Substitutions in an antibody Fv against a Simiduia DUF2835 protein

The target was a DUF2835 domain-containing protein from Simiduia, possibly a single domain of it: MASVVVDLQIGPEALKTLYRGGAPVVVARALDGRRIRFPASHLRPYISAHGVAGRFCLEFDHNFRLTRFYPVDPQSHP

The starting Fv, numbered sequentially along each chain, was: VH: EVQLQQSGAEVVRSGASVKLSCTASGFTITNFIMHWVKQRPEKGLEWIGWIYNGGNTNYVPKFQGKATMTADTSSNTAYLQLSSLTSEDTAVYYCNAQPRYISLGFLYWGQGTLVTVSA VL: DIVMTQSQKFMSTSVGDRVSITCKASQNVDNDVAWYQQKPGQSPKLMIYSASRRYTGVPDRFTGSGSGTDFTLTISNMQSEDLADYFCQQDNQDTATFGAGTKLELK

Predicted starting complex, target first:
């Protein structure tokens, strides 16, 4: 259905605060200007000692359910 | 096909209550924020509030106590109950759906339900 | 409370004209603005979201612009089927507010 690209820069302190919520949701602004919300659980594979940083693609189905979340090359077209 | 089907027009007495329904097909309401909007000719579109997860709600203050939003995910239906009806409640009421995870504005709209409050 | 002000309630126009409908937010709403078209007896229809993105099926003659507090819906080459009420709407901060609307009428 739709895909969007976000640049995430979430420091370790911000990440700890985010995960203290019961069902934490990340709010981000996509490169194309759209506001995106997604479950923070998708960040888990990409957490490091420095938090989460990188460019990610989010894909949604025709019911606007998030179906894929994966890193992409920072040089890929925004 | 995506559709929001609203219940039929209502003529109700002043002081009574009414419960309007909005049934979705082609999508599941759990992936959407469901909104209700009141429209009178001279007042334009008035947002009442939203409901998601079958229970989390947010109301504009003037509708607090007047409007009660509920949802039944098993029947894919959102409801709006209006209480203590007065002539000021005579309006068309729309349900609409906004994707929860992508900001697309109020994407799907029901056909509207006319509520007429008689003395 | 974020107020959305459409200062023009009516606009007279002709087929072929360029029409600009303005909307001002009482505070910064980023680009969280949508525009809806409503014809008599019909539900509103989403035209523009995120200030400038056309929804699927919306003709290219509809253009949204602006950010922050000042927003514009522009219709180039106005067509008779474009005669309708147009509402701006913000949905910043998990609330929603509509402008009072602008009705396009034939001159």
């Amino acid at each position: 259905m739709a895909s969007v690209v976000v640049d995430l820069q979430i420091g370790p302190e911000a990440l700890k605060t985010l995960y203290r919520g019961g069902a934490p949701v990340v709010v981000a602004r996509a490169l194309d200007g759209r506001r995106i919300r997604f479950p923070a659980s998708h960040l888990r594979p990409y957490i490091s000692a420095h938090g989460v940083a990188g460019r990610f693609c989010l894909e949604f189905d025709h019911n606007f359910r998030l179906t894929r979340f994966y890193p992409v090359d920072p040089q890929s077209h925004p | 096909e995506v559709q929001l089907q609203q219940s039929g027009a209502e003529v109700v007495r002043s002081g009574a209550s009414v419960k309007l329904s909005c049934t979705a097909s082609g999508f599941t309401i759990t992936n959407f924020i469901m909104h209700w909007v009141k429209q009178r000719p001279e007042k334009g579109l008035e947002w009442i509030g939203w409901i998601y997860n079958g229970g989390n709600t947010n109301y504009v203050p003037k509708f607090q106590g007047k409007a009660t939003m509920t949802a039944d995910t098993s029947s894919n239906t959102a409801y709006l109950q209006l209480s203590s009806l007065t002539s000021e409640d005579t309006a068309v009421y729309y349900c609409n759906a906004q994707p929860r995870y992508i900001s697309l504005g109020f994407l799907y709209w029901g056909q509207g339900t006319l509520v007429t409050v008689s003395a | 409370d974020i107020v959305m002000t459409q200062s023009q309630k009516f606009m007279s126009t002709s087929v072929g004209d360029r029409v600009s409908i303005t909307c001002k937010a009482s505070q910064n709403v980023d680009n969280d603005v949508a525009w809806y078209q409503q014809k008599p007896g019909q539900s509103p229809k989403l035209m523009i979201y995120s200030a400038s993105r056309r929804y699927t099926g919306v003709p290219d003659r509809f253009t949204g612009s602006g950010s922050g507090t000042d927003f514009t819906l522009t219709i180039s080459n106005m067509q008779s089927e474009d005669l309708a009420d147009y509402f701006c709407q913000q949905d910043n901060q998990d609330t929603a507010t509509f402008g009072a609307g602008t009705k396009l009428e034939l001159k």

All structures and binding outcomes here were computed, and none was backed by experiment.

1. As a result of VH L104M, predicted affinity toward the target was gained. Leu104, in CDR-H3, had rested against the target's Phe64, and methionine kept that same partner. A flexible, sulfur-containing side chain may have settled more comfortably against the aromatic ring, but the contacts alone did not explain the gain. This variant became the working design.

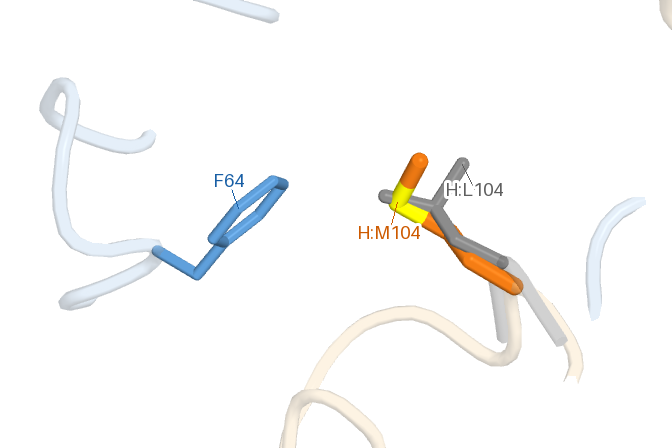
VH L104M beside the target's Phe64, with the old side chain in gray, the new one in orange and the target in blue. These views use one predicted model apiece and draw its polar contacts as dashes; the text follows the consensus of the predictions, so the two can differ.

2. The next substitution, VH I102V, was a probable impairment to binding. From CDR-H3, Ile102 had reached a hydrophobic patch made of the target's Ile36, Phe60 and Phe64. Valine, one carbon shorter, kept Ile36 and Phe60 and touched the target's Arg34, but lost Phe64. VH Arg100 also stopped sitting near the like-charged Arg37 of the target, which was evidently too little compensation. The patch seemed to need the reach of isoleucine, so Ile102 stayed.

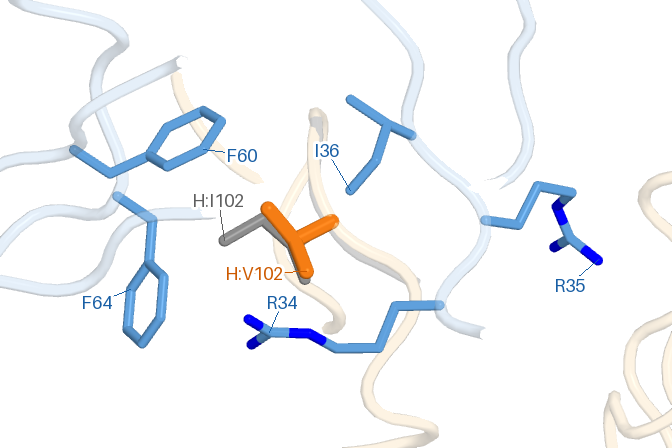
VH I102V with the target's Arg34, Arg35, Ile36, Phe60 and Phe64.

3. In this binder, VH Y101Q/VL D30Q boosted predicted binding. In CDR-H3, Tyr101 had lain against the target's Arg37, Pro39 and Phe60, with a main-chain hydrogen bond to the backbone of Arg37. Glutamine kept its hold on Arg37, gave up Pro39 and Phe60, and formed a new hydrogen bond to the backbone of the target's Leu66. In CDR-L1, the salt bridge from Asp30 to the target's Arg29 became a neutral hydrogen bond from Gln30. The new backbone anchor was an appealing explanation, although this variant could not separate the two substitutions. Both entered the working design.

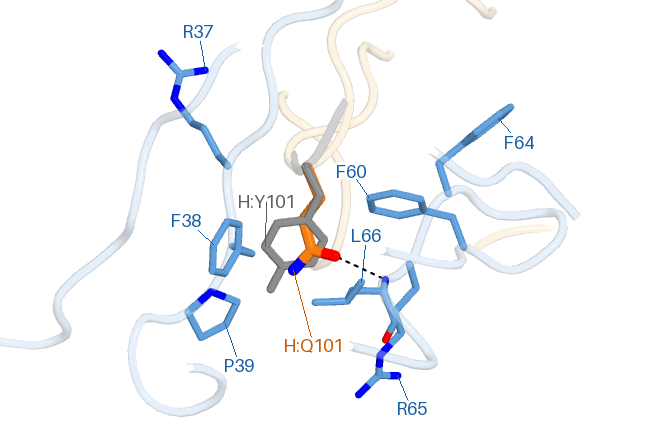
VH Y101Q among target residues including Arg37, Pro39, Phe60 and Leu66.

4. With VL D32F, predicted binding came out far weaker than for the working design. Asp32 of CDR-L1 had formed salt bridges with the target's Arg29 and Arg35. Phenylalanine lay against the same arginines but could not balance their charge, and VL Asp91 lost its own salt bridge to Arg35 as well. VH Ser103 gained a hydrogen bond to the Arg35 backbone. The size of the drop suggested that this basic spot depended on nearby carboxylates, and the aspartate was retained.

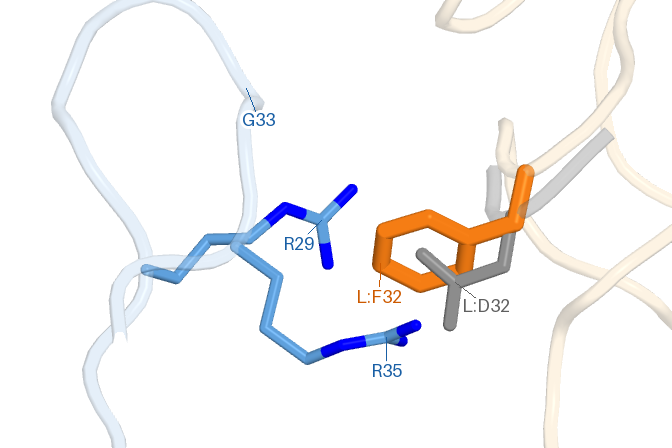
VL D32F with the target's Arg29, Gly33 and Arg35.

5. The variant VH I102M/VL N31Y was classed as affinity-reducing in the prediction. Met102 kept all the partners of isoleucine and extended to the target's Ala2. In CDR-L1, Asn31 had hydrogen-bonded to the target's Arg29 and to the backbone of its Gly33, whereas tyrosine merely leaned on Gly33. The salt bridge from VL Asp91 to Arg35 also disappeared, while VH Ser103 gained a bond to the Arg35 backbone and VL Ser50 met the target's Arg34. The lost polar interactions may have outweighed the extra packing, but neither substitution could be blamed individually. Neither was kept.

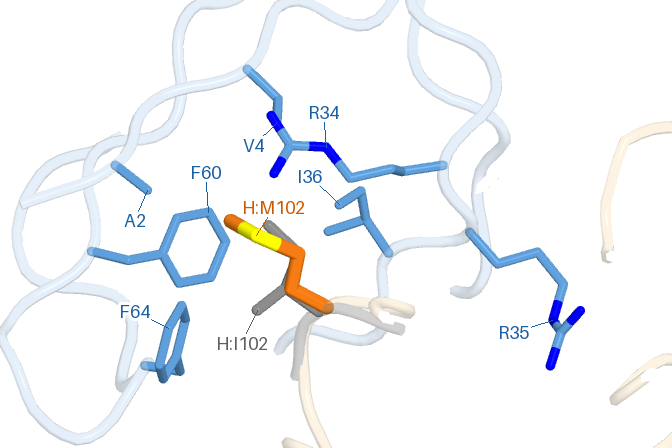
VH I102M among target residues including Ala2, Arg34, Ile36, Phe60 and Phe64.

6. After VH I102F/VL S50K, the modelled interface was plausibly far less stable. The complex could not be placed with confidence, so there were no new contacts to read. Ile102 had occupied the hydrophobic patch, and Ser50, in CDR-L2, had only grazed the target's Arg34. A rigid phenyl ring might have crowded the patch, and lysine might have been repelled by the arginine. Both ideas remained conjecture, and the working design was unchanged.

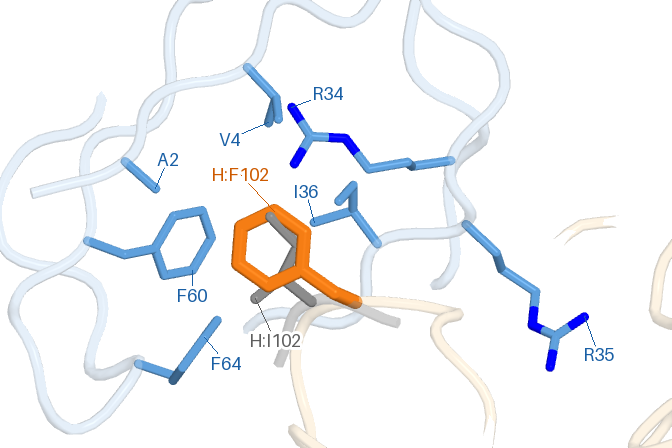
VH I102F with target residues including Val4, Arg34, Ile36, Phe60 and Phe64.

7. VH I102Q/VL D32W led to a large loss of predicted affinity. Again, no reliable binding arrangement emerged. The variant put a polar amide where VH Ile102 had met the target's Ile36, Phe60 and Phe64, and a bulky neutral ring where VL Asp32 had paired with its Arg29 and Arg35. Each was a plausible chemical mismatch, but their shares of the loss were unknown. The pair was discarded.

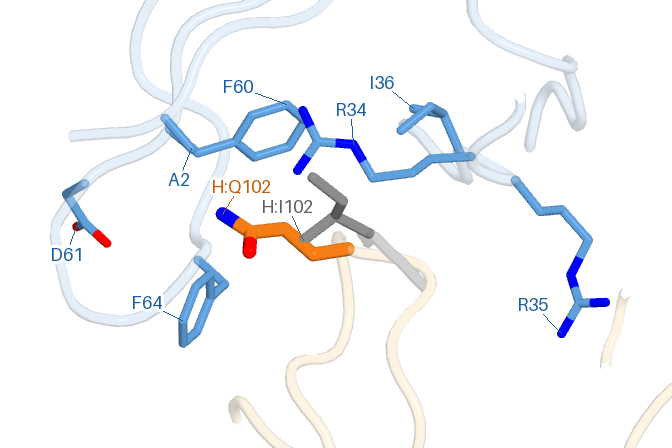
VH I102Q, with the variant laid onto the earlier design's pose, near target residues including Arg34, Ile36, Phe60 and Phe64.

8. For binding to the target, VH P99I/VL D94N was a probable impairment, and a large one. Ile99 in CDR-H3 still touched the target's Phe64, as proline had, but its neighbors rearranged. VH Met104 left Phe64, while VH Gln101 stopped lying against the target's Arg37 and moved its hydrogen bond from the backbone of Leu66 to that of Phe64. VH Ser103 gained a bond to the target's Arg35 backbone. In CDR-L3, Asp94 had formed a salt bridge with Arg37, which asparagine hardly reached. Losing the charge, losing proline's restraint on the loop, or both could have been responsible. The original residues stayed.

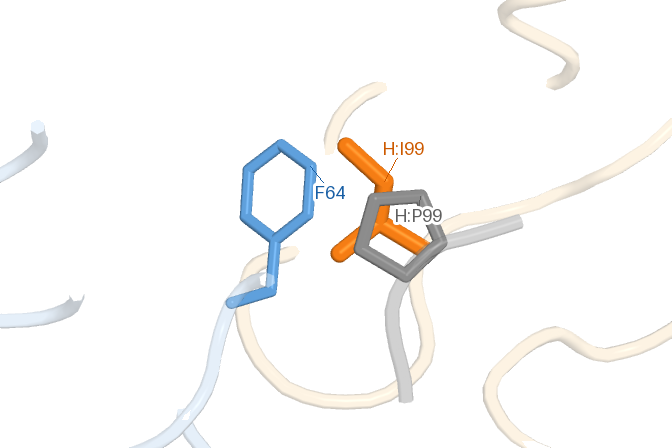
VH P99I next to the target's Phe64.

9. In this Fv, VH F32R/Y108D reduced predicted binding. Phe32, in CDR-H1, had nestled against the target's Asn63 and Phe64. Arginine replaced that packing with a hydrogen bond to the Asn63 backbone. Tyr108, at the end of CDR-H3, had just brushed Phe64, and aspartate found no lasting partner on the target. Together they exchanged aromatic rings for charges around a hydrophobic side chain, which probably suited it poorly. The effects were not separated, and neither substitution was carried forward.

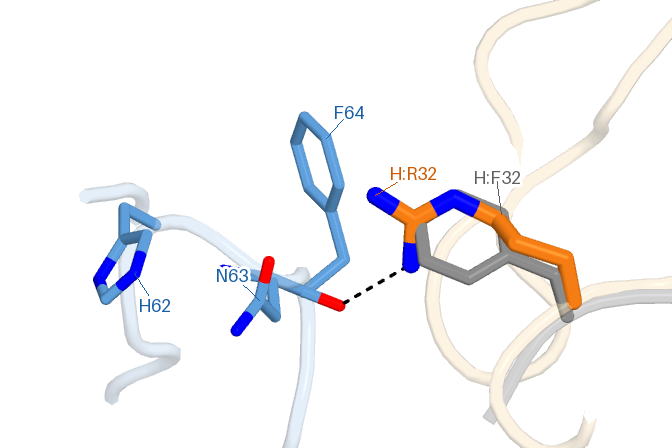
VH F32R with the target's His62, Asn63 and Phe64.

10. With VL Y49W, predicted binding came out about equal to that of the working design. This framework tyrosine had lain against the target's Arg34, and tryptophan did the same. Elsewhere, VH Ser103 picked up a hydrogen bond to the target's Arg37. Either aromatic face appeared adequate beside the arginine, and with no clear advantage to the larger ring, Tyr49 remained.

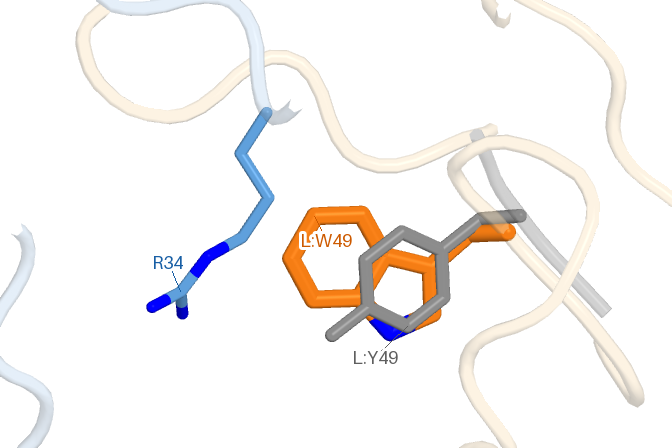
VL Y49W beside the target's Arg34.

11. VL D32W, now on its own, was classed as reducing predicted affinity. Tryptophan spread across the target's Arg29, Gly33, Arg34 and Arg35, but the salt bridges that aspartate had made with Arg29 and Arg35 were gone. The penalty was milder than with phenylalanine, perhaps because the ring covered more surface and VL Asp91 kept its salt bridge. Both aromatics thus pointed to a preference for negative charge here, and VL Asp32 stayed. The milder result also suggested that VH I102Q had contributed to the large loss in variant 7.

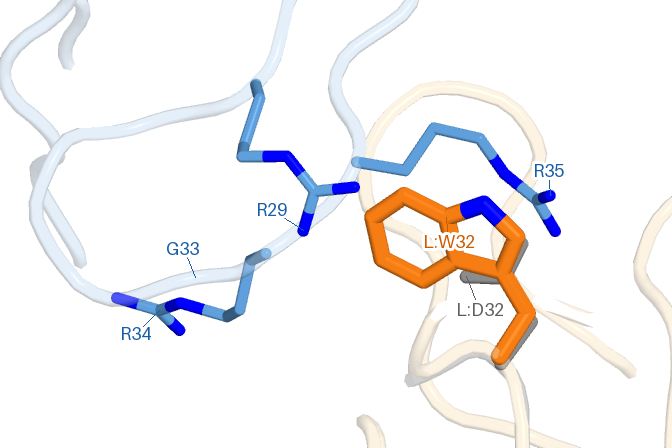
VL D32W with the target's Arg29, Gly33, Arg34 and Arg35.

12. The predicted interface after VH F27L/VL N31F was plausibly less stable. Position 27 in CDR-H1 only skimmed the target's Asn63, whether it held phenylalanine or leucine. The clearer change was in VL, where Phe31 could not reproduce the hydrogen bonds of asparagine to the target's Arg29 and Gly33, and scarcely met either residue. As in variant 5, VH Ser103 gained a bond to the target's Arg35 backbone and VL Ser50 reached its Arg34. The similarity hinted that Asn31 mattered, although it was never replaced alone. This pair was also set aside.

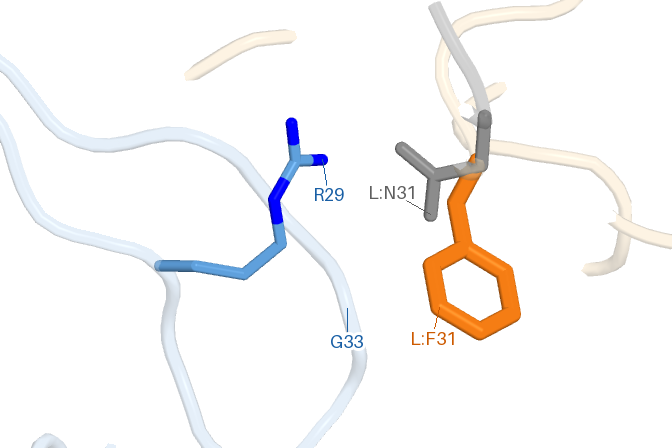
VL N31F with the target's Arg29 and Gly33.

13. As a result of VH S103E, the design gained predicted affinity. Ser103 in CDR-H3 had lain alongside the target's Arg35, joined to it by a hydrogen bond between their main chains. Glutamate preserved this arrangement and added a salt bridge to the same arginine. The backbone pairing probably held the new carboxylate within easy reach of the positive charge, so it came without sacrificing an existing contact. Glu103 joined the working design.

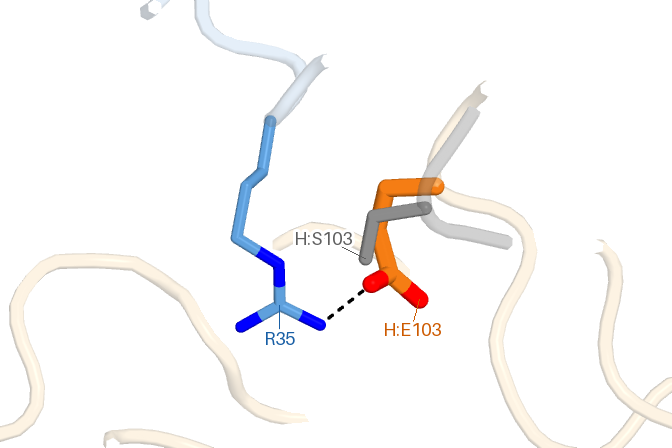
VH S103E beside the target's Arg35.

14. The reversion VH Q101Y was a probable, and large, impairment to binding. Tyrosine kept the main-chain bond to the target's Arg37 and lay across Arg37, Phe38, Pro39 and Phe60, but the hydrogen bond to the Leu66 backbone was lost. Because only this position changed, the variant supported a real role for Gln101, at least with Glu103 present. A well-placed amide apparently served better than broader aromatic contact, and glutamine was retained.

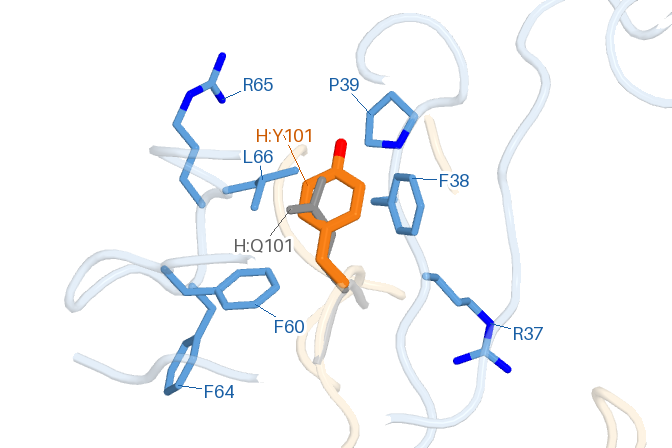
VH Q101Y among target residues including Arg37, Phe38, Pro39, Phe60 and Leu66.

15. In this binder, VH L107E sharply reduced predicted binding. Leu107 in CDR-H3 had pressed against the target's Phe64, whereas glutamate made no persistent contact with the target. VH Met104 also shifted from Phe64 to the target's Arg34, VH Arg100 stopped resting on its Arg37, and VL Asn31 lost the bond to its Gly33 backbone. New interactions, a salt bridge from VH Glu103 to Arg37 and a hydrogen bond from VL Ser50 to the Gly33 backbone, did not compensate. A charge beside Phe64 probably disrupted the hydrophobic cluster around it, so Leu107 stayed.

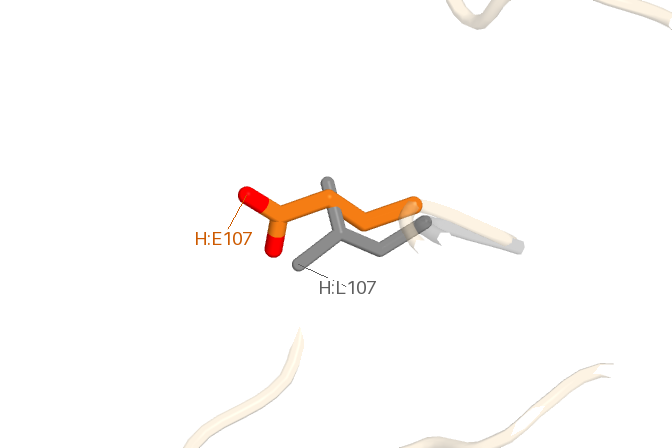
VH L107E, with the old binder laid onto the new pose and no target residue close enough to be drawn.

The best design overall was therefore variant 13, carrying VH Y101Q/S103E/L104M and VL D30Q. Its predicted binding was far better than that of the starting Fv, and its interface was modelled with confidence.

Its sequence was: VH: EVQLQQSGAEVVRSGASVKLSCTASGFTITNFIMHWVKQRPEKGLEWIGWIYNGGNTNYVPKFQGKATMTADTSSNTAYLQLSSLTSEDTAVYYCNAQPRQIEMGFLYWGQGTLVTVSA VL: DIVMTQSQKFMSTSVGDRVSITCKASQNVQNDVAWYQQKPGQSPKLMIYSASRRYTGVPDRFTGSGSGTDFTLTISNMQSEDLADYFCQQDNQDTATFGAGTKLELK

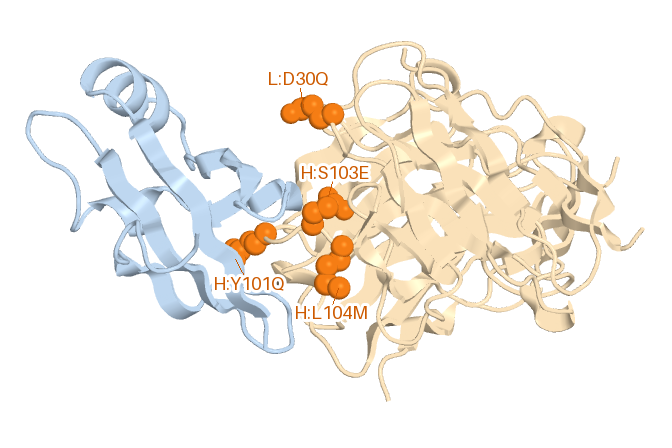
The whole final complex, with the target in pale blue, the binder in pale orange and the side chains that differ from the start as orange spheres.

Taken together, the predictions favored a binder that matched two kinds of surface on this target. Around the target's Phe64, Phe60 and Ile36, they favored nonpolar side chains: Ile102, Met104 and Leu107 of VH, supported by VH Phe32 and Pro99. Along the target's arginines, they favored acids and hydrogen-bonding groups: VL Asp32, VL Asp91 and VH Glu103 at Arg35, VL Asp94 at Arg37, and VL Gln30, Asn31 and Asp32 at Arg29. Of these polar residues, only Asp32 and Glu103 were tested singly. VH positions 101 and 103 paired with the target's backbone, and 101 did best as a glutamine reaching Leu66. Beside the target's Arg34, either tyrosine or tryptophan served at VL 49.

The predictions argued against shortening VH Ile102, replacing the polar CDR-L1 contacts with aromatic rings, and putting charges beside Phe64. Even on so basic a surface, an added acid was favored where it could pair directly with an arginine, and disfavored where it displaced a hydrophobic contact.